# Editing a minibinder against riboflavin synthase

Target, riboflavin synthase (possibly a single domain): MFTGIVQGMGRVVLIEQPAPDFRRHTVELPEHMAHGLQTGASVAHNGCCLTIAAANGRQAAFDLMDETLAKTNLGRLKTGDMVNLERAARIGDEIGGHLMSGHITCTAAITRIKRGAHNTAMWFALPAAVRPYILPKGFVGLDGCSLTVGDVSDTEFSVHLIPETLQRTLFGTRQAGDAVNLEADPQTQAVVDTVARVLAQRA

Starting binder, 74 residues: HKKFFDFDFDDLFKDDEFKEQYKTFYDIFQKVIKKFMKKNGGDDDDAEEIFEELKDEMKEVFKKFKKKYKELRR

Backbone model:
Amino acid sequence: MFTGIVQGMGRVVLIEQPAPDFRRHTVELPEHMAHGLQTGASVAHNGCCLTIAAANGRQAAFDLMDETLAKTNLGRLKTGDMVNLERAARIGDEIGGHLMSGHITCTAAITRIKRGAHNTAMWFALPAAVRPYILPKGFVGLDGCSLTVGDVSDTEFSVHLIPETLQRTLFGTRQAGDAVNLEADPQTQAVVDTVARVLAQRA
Amino acid sequence: HKKFFDFDFDDLFKDDEFKEQYKTFYDIFQKVIKKFMKKNGGDDDDAEEIFEELKDEMKEVFKKFKKKYKELRR
């Protein structure tokens, strides 16, 4: 489980592809996140849960399978790229708005950005797979950030980002056209799916 | 309107430690119910039966998420 509070950004320092359907990323973590890195522990990369395969100092290696590479923006990473990082939630951790699973539903493209002094609004294309789960003033996970949904149309939804979020995360440098990892809110999904099941039973 | 969207979650609201999580869950449920009522248009008996069934199912959903929140907070 993850809190949806990005703890820092890491840098991809090495990409190895020992097989066509298997990739290994070595990521250098910021110093404040690098204490006690253990093989088998979970770390979210842009909200995608990966497992530490090896660790040395501030660097950790992670294995990515076909589905992860295809379903997330992690397959698009190159050496030198930055990723949002969160280590797995611990007892006593603060929650950013909603709990996140670390399982990415799909990517969503940024369609438009409106930058202001105290607020940046971003619009995302609304993928069909998540349309029922994106509710106005509900929650969504975007690149590992727990965010409140603003406006929702048939084709787009918006979020509003405060300067701290822009400073701490990739959203400070994201541009229109960028693909962002999207996790539907597990709580919203459970509610919507339960209602849909009840309605189907009465048809 | 409010009759269908103001479900009594007394058992769920008694735990002040998770008040914000309760409020968030309740807001989600109200939004989904509003969408359902606009779409369905059923009679009062059908609506009452569906809401009572949804109420129990939603309590179980929230209990599962409450357990996860407790594991993080203790």

The site centres on a target helix running from Gln187 to Arg202, with neighbouring patches around Leu135–Phe139 and the Ala89–Leu99 loop. Both binder helices lie against this target helix, and the end of helix 2 reaches the loop.

All structures and binding outcomes here are computed predictions, not assay measurements. Each variant is built on, and compared with, the best design so far, called the reference.

## 1. V61H

Binder Val61, on helix 2, only grazes target Ala190 and Thr194. Once V61H is introduced, predicted binding becomes far weaker, and the starting design remains the reference. No reliable bound structure emerges. A bulkier, more polar ring probably fits poorly so close to the target helix.

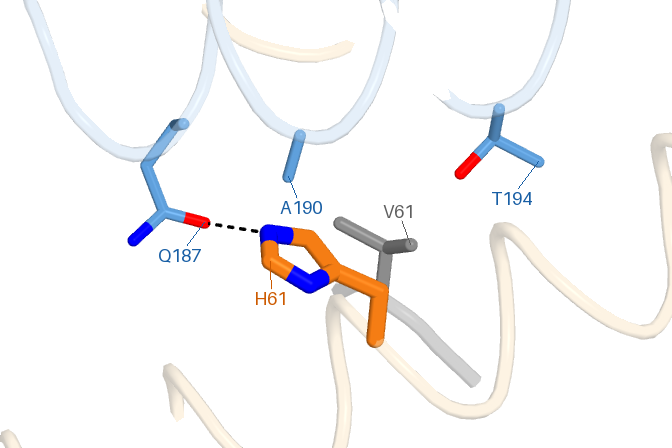
V61H, with the old side chain in gray, the new one in orange, and target Gln187, Ala190 and Thr194 in blue. These views use one predicted model apiece and draw its polar contacts as dashes; the text counts only contacts that most of the models share.

## 2. E49D/L54E/E71A

On binder helix 2, Glu49 forms a salt bridge with target Arg202, Leu54 rests against Val195 and Val198, and Glu71 brushes Ile91. In our computational screen, these edits are predicted to weaken binding sharply. The binder cannot be placed with confidence. Burying a carboxylate against two valines is a plausible cause, but the edits are not separated.

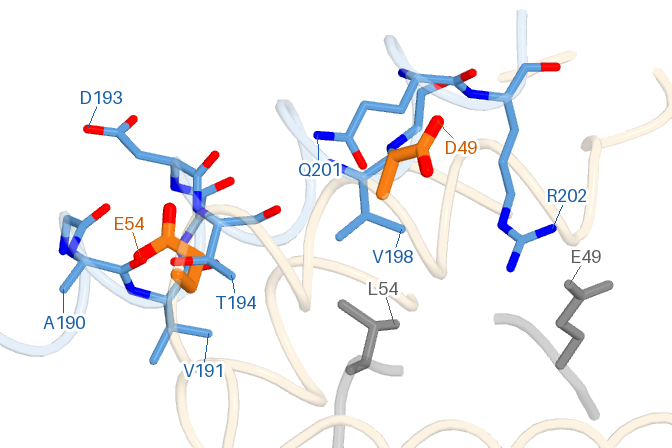
L54E and E49D, overlaid on the reference pose, near target Val198, Leu199 and Arg202.

## 3. K35M

Binder Lys35, on helix 1, has no lasting contact with the target. The binder with K35M is a stronger predicted hit and becomes the reference. Met35 settles against target Leu135, and binder Lys68 picks up target Met1. Methionine is long and flexible like lysine but uncharged, which likely suits a leucine neighbour.

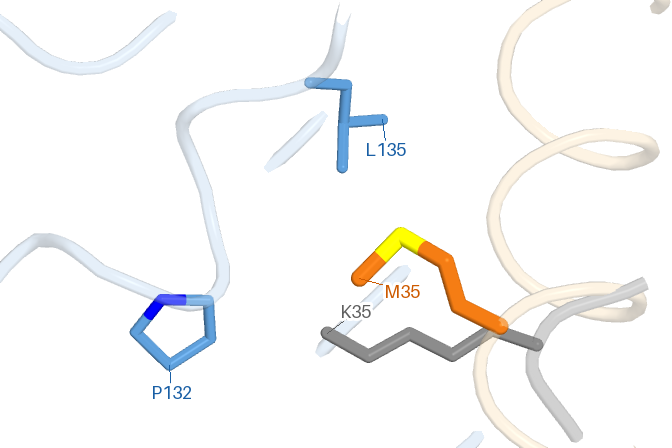
K35M with target Pro132 and Leu135.

## 4. I28V/F29Y/F65L

On binder helix 1, Ile28 contacts target Gln187, Thr188 and Val191, while Phe29 covers Val191 and Val195. From helix 2, Phe65 meets target Pro186, Gln187 and Ala190. For this mutant, predicted binding is greatly diminished, with no dependable pose. Shrinking two side chains may leave gaps, and the tyrosine hydroxyl may lack a partner among valines; any of these could matter.

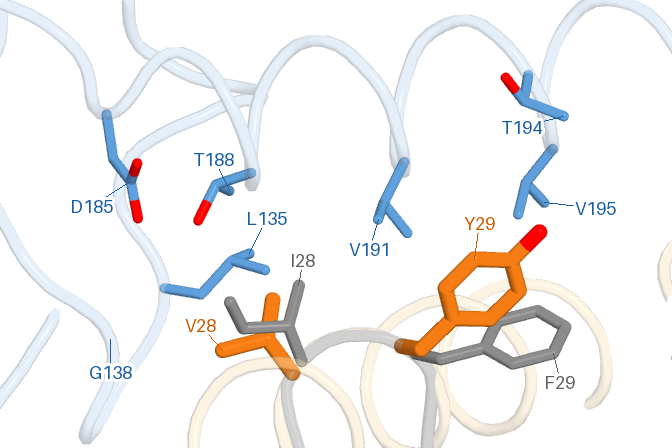
I28V and F29Y near target Thr188, Val191 and Val195.

## 5. M58I

Binder Met58, midway along helix 2, lies against target Val191 and Thr194. Of the two, the reference and the M58I variant, the better predicted binder is the reference. Ile58 keeps both partners, although binder Lys68 loses target Met1. The shorter, branched side chain may fill the same space less snugly.

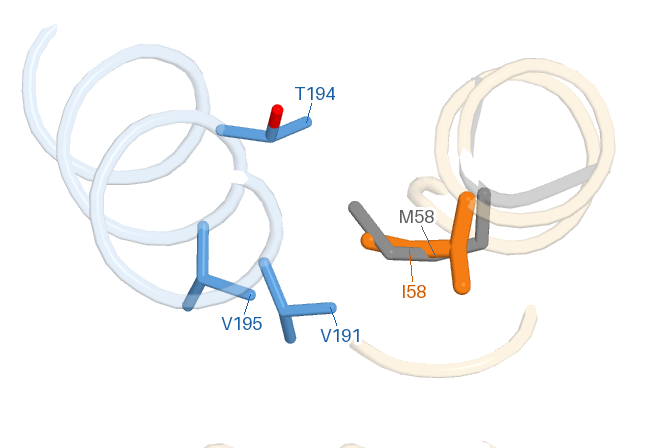
M58I with target Val191, Thr194 and Val195.

## 6. L54R

Binder Leu54, on helix 2, sits against target Val195 and Val198. Once L54R is introduced, the design is expected to bind far more weakly, and its placement becomes uncertain. This hydrophobic spot appears to reject a charged side chain, a reading that also fits the variant containing L54E.

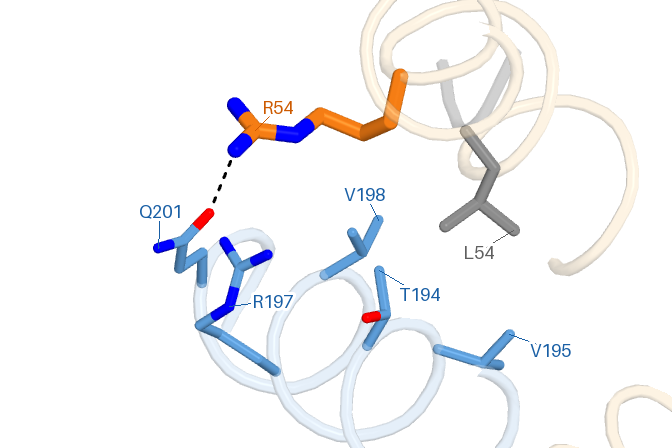
L54R near target Val195, Arg197 and Val198.

## 7. I28M/I33T/E57N

On binder helix 1, Ile28 touches target Gln187, Thr188 and Val191, and Ile33 touches Val195. On helix 2, Glu57 leans on target Thr194 and forms a salt bridge with Arg197. The screen predicts that these edits weaken binding greatly.

Met28 retains its partners, but Thr33 hardly reaches Val195, and Asn57 keeps Thr194 without the salt bridge. Binder Thr24 and Lys68 also lose target Phe139 and Met1, respectively. Lost charge pairing and thinner hydrophobic cover could both contribute.

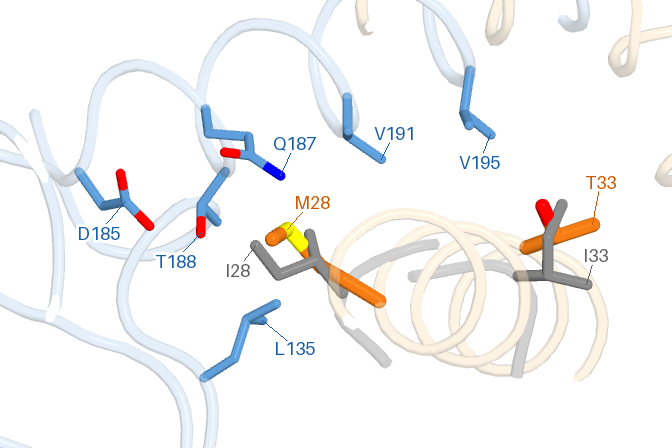
I28M and I33T near target Gln187, Thr188, Val191 and Val195.

## 8. I50V/L54R/L72Q

Along binder helix 2, Ile50 contacts target Leu199 and Arg202, and Leu54 contacts Val195 and Val198. Binder Leu72 nestles among target Met1, Ala89, Ile95 and Leu99, with a backbone-to-backbone hydrogen bond to Gly92. The binder with these edits is a far weaker predicted hit than the reference, with no trustworthy pose. L54R alone causes a similar drop, so little can be inferred about the other two.

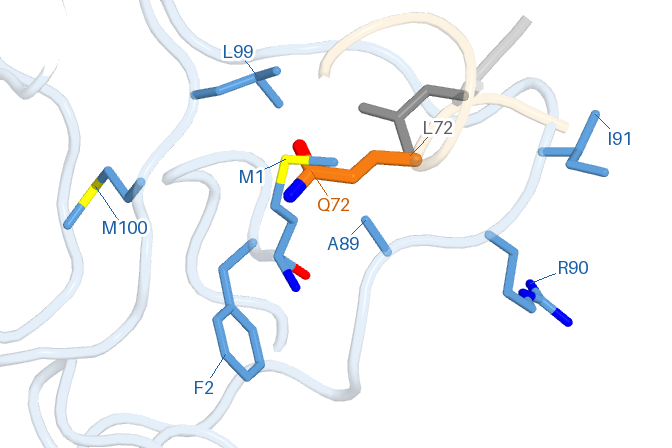
L72Q, overlaid on the reference pose, near target Met1, Ala89 and Leu99.

## 9. F29D/I50D/E57W

Binder Phe29, on helix 1, covers target Val191 and Val195. On helix 2, Ile50 meets target Leu199 and Arg202, while Glu57 touches Thr194 and pairs with Arg197. In this mutant, computed binding is severely diminished and no clear pose forms. Two hydrophobic contacts become acidic and a salt-bridging residue becomes a bulky aromatic, so several causes are plausible.

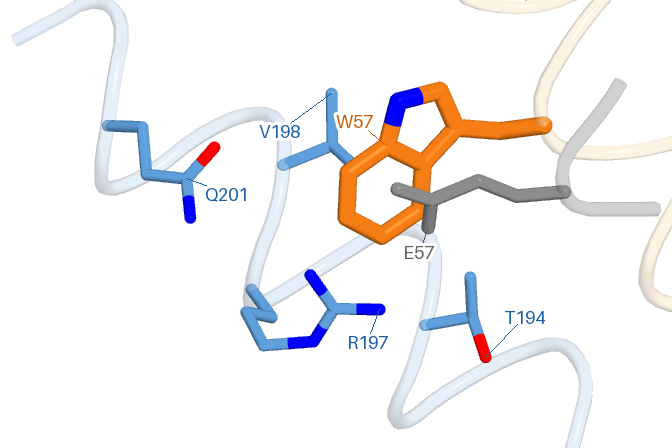
E57W, overlaid on the reference pose, near target Thr194, Arg197 and Val198.

## 10. T24G

Binder Thr24, on helix 1, rests against target Phe139. Between the reference and the T24G variant, the reference is predicted to bind better. Gly24 makes no stable contact, and binder Ile33 and Phe65 lose target Val195 and Ala190, respectively. Glycine removes the side chain and may also loosen the helix, which could explain the distant losses.

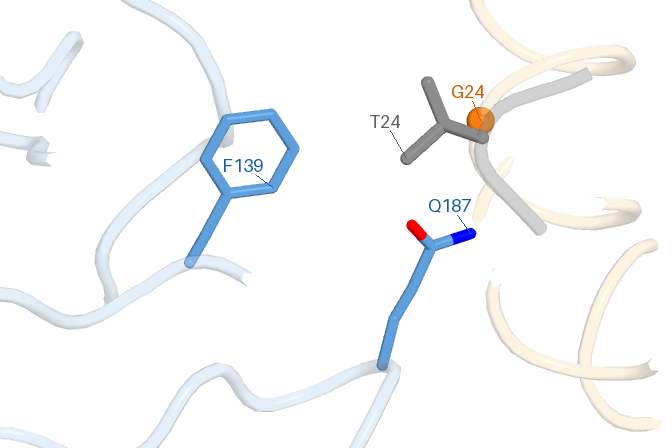
T24G with target Phe139 and Gln187.

## 11. L72I

Binder Leu72, near the end of helix 2, contacts target Met1, Ala89, Ile95 and Leu99 and hydrogen-bonds to Gly92. With L72I introduced, modelled binding is about the same, so the reference stays. Ile72 gives up Met1 and Ile95 but keeps Ala89, Leu99 and the backbone bond, which apparently suffice.

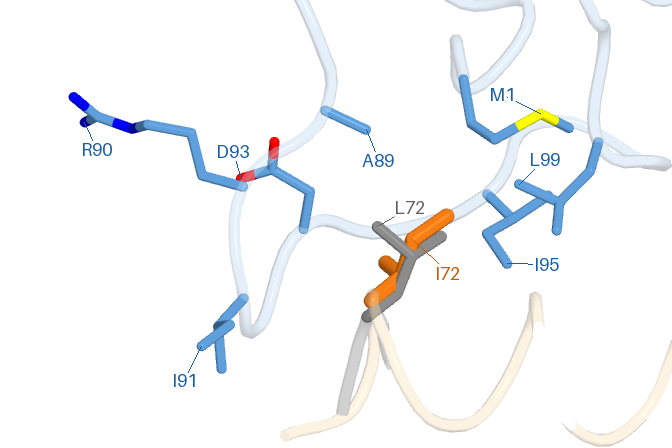
L72I near target Met1, Ala89, Ile95 and Leu99.

## 12. E53Q

Binder Glu53, on helix 2, lies along target Arg202 and forms a salt bridge with it. In the screen, E53Q is predicted to leave binding essentially unchanged, and it is not kept. Gln53 only skims target Val198 and Arg202. This salt bridge seems dispensable, perhaps because water competes for charges at the interface edge.

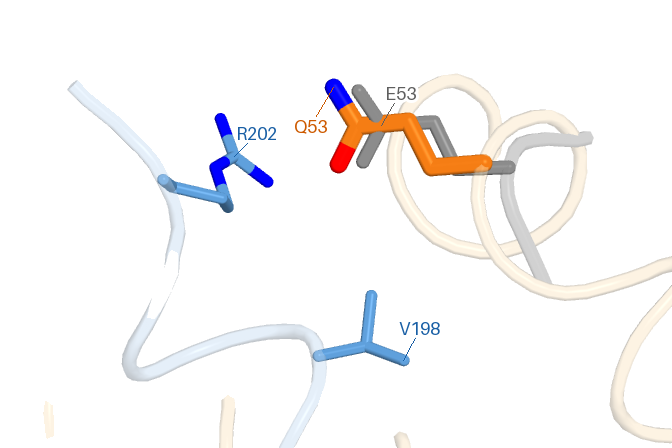
E53Q with target Val198 and Arg202.

## 13. I50L

Binder Ile50, early in helix 2, touches target Leu199 and Arg202. The binder with I50L is a stronger predicted hit and takes over as the reference. Leu50 contacts Leu199, and binder Tyr69 gains a hydrogen bond to target Gln187. The local contacts do not explain the gain; leucine's greater preference for helices may help seat helix 2.

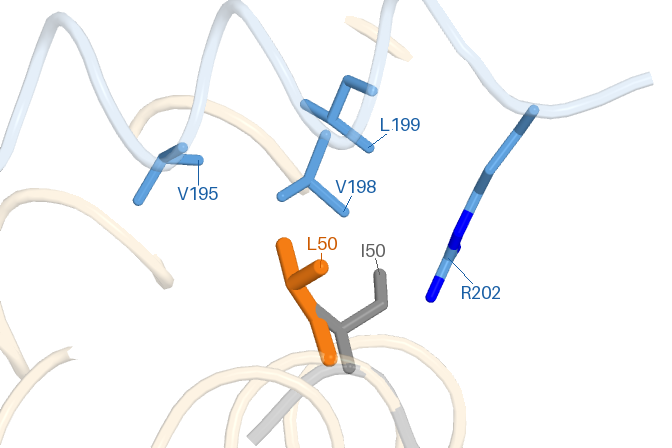
I50L near target Val198, Leu199 and Arg202.

## 14. F25Y/Y26K/V61I

On binder helix 1, Phe25 touches target Gln187 and Tyr26 has no regular target partner. Val61, on helix 2, grazes target Ala190 and Thr194. For this mutant, predicted binding is enhanced, and all three edits enter the reference.

Tyr25 contacts target Phe139, Asp185 and Gln187 and hydrogen-bonds to Asp185. Ile61 presses on target Thr194, while Lys26 stays unengaged. Binder Gln21 gains a hydrogen bond to the target Gly97 backbone, and Phe29 regains Val191 and Val195. Meanwhile, binder Ile28 and Val32 lose target Val191, and Phe65 loses Pro186.

The added hydroxyl and a slightly larger residue at 61 that, unlike histidine, stays aliphatic are both plausible contributors, but neither is tested alone.

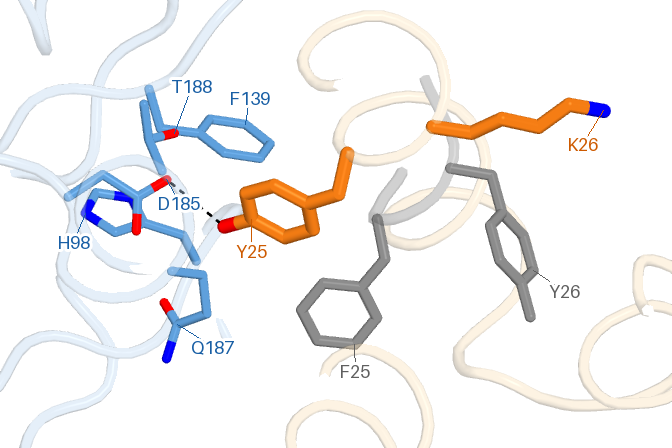
F25Y and Y26K with target Phe139, Asp185 and Gln187.

## 15. N40L/F51Y/L72I

Binder Asn40, on helix 1, brushes target Leu199. On helix 2, Phe51 has no persistent target contact, while Leu72 meets target Ala89, Arg90 and Ile95 and hydrogen-bonds to Gly92. Of the reference and this variant, neither is predicted to bind clearly better, so the reference stands.

Leu40 now rests on Leu199, and Tyr51 remains uninvolved. Ile72 trades target Arg90 for Asp93, and binder Leu50 loses target Arg202. Small gains and losses may cancel.

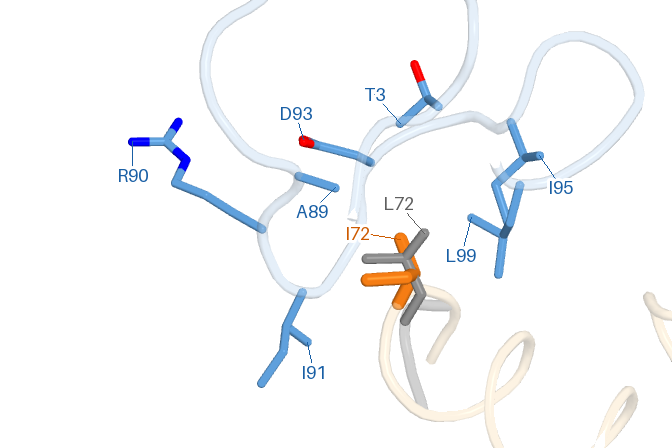
L72I near target Ala89, Arg90, Asp93 and Ile95.

## 16. K59L

Binder Lys59, on helix 2, makes no sustained target contact. Once K59L is introduced, predicted binding becomes far weaker. Leu59 does not engage the target either, while binder Ile61 and Leu72 gain target Ala190 and Leu99, respectively. The contacts do not explain the drop; the lysine may support the binder's own fold.

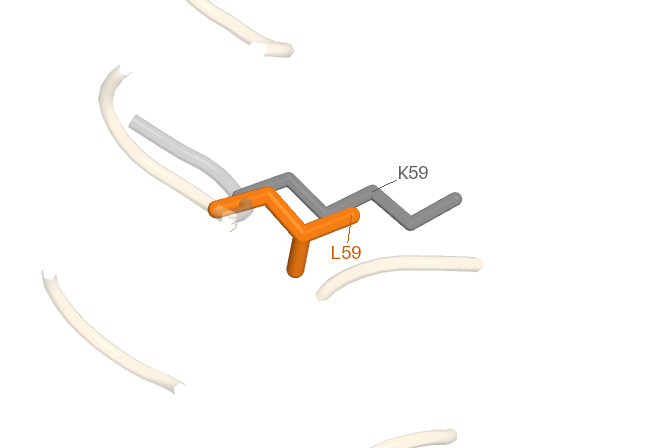
K59L, with no target residue near enough to be drawn.

## Final design

The best design is variant 14, which carries F25Y/Y26K/K35M/I50L/V61I. It is predicted to bind far better than the start, with a confidently modelled interface.

Final sequence: HKKFFDFDFDDLFKDDEFKEQYKTYKDIFQKVIKMFMKKNGGDDDDAEELFEELKDEMKEIFKKFKKKYKELRR

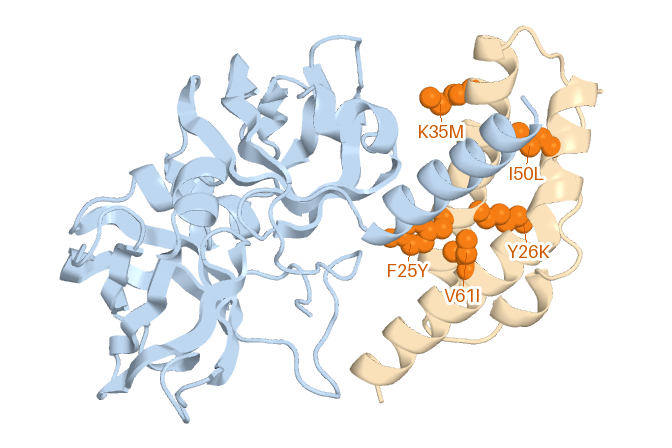
The final complex, with the target pale blue, the binder pale orange and side chains that differ from the start as orange spheres.

## What this target wants

The predictions favor hydrophobic cover over the target helix from Ala190 to Leu199, supplied by binder Phe29, Val32, Ile33, Phe36, Leu54, Met58, Ile61 and Phe65. Single edits favor leucine over isoleucine at 50, methionine over isoleucine at 58, and methionine over lysine at 35, beside target Leu135.

Around this core, the favored design has binder Thr24 on target Phe139, Tyr25 hydrogen-bonded to Asp185 and Glu57 paired with Arg197, though the last two are tested only in combinations. Binder position 72 accepts leucine or isoleucine against the target loop, and the charge at 53 appears optional.

The predictions argue against charge at binder position 54, histidine at 61, glycine at 24, and making several core residues smaller or more polar at once. They also disfavor leucine at 59, so a position without target contacts is not necessarily free to change.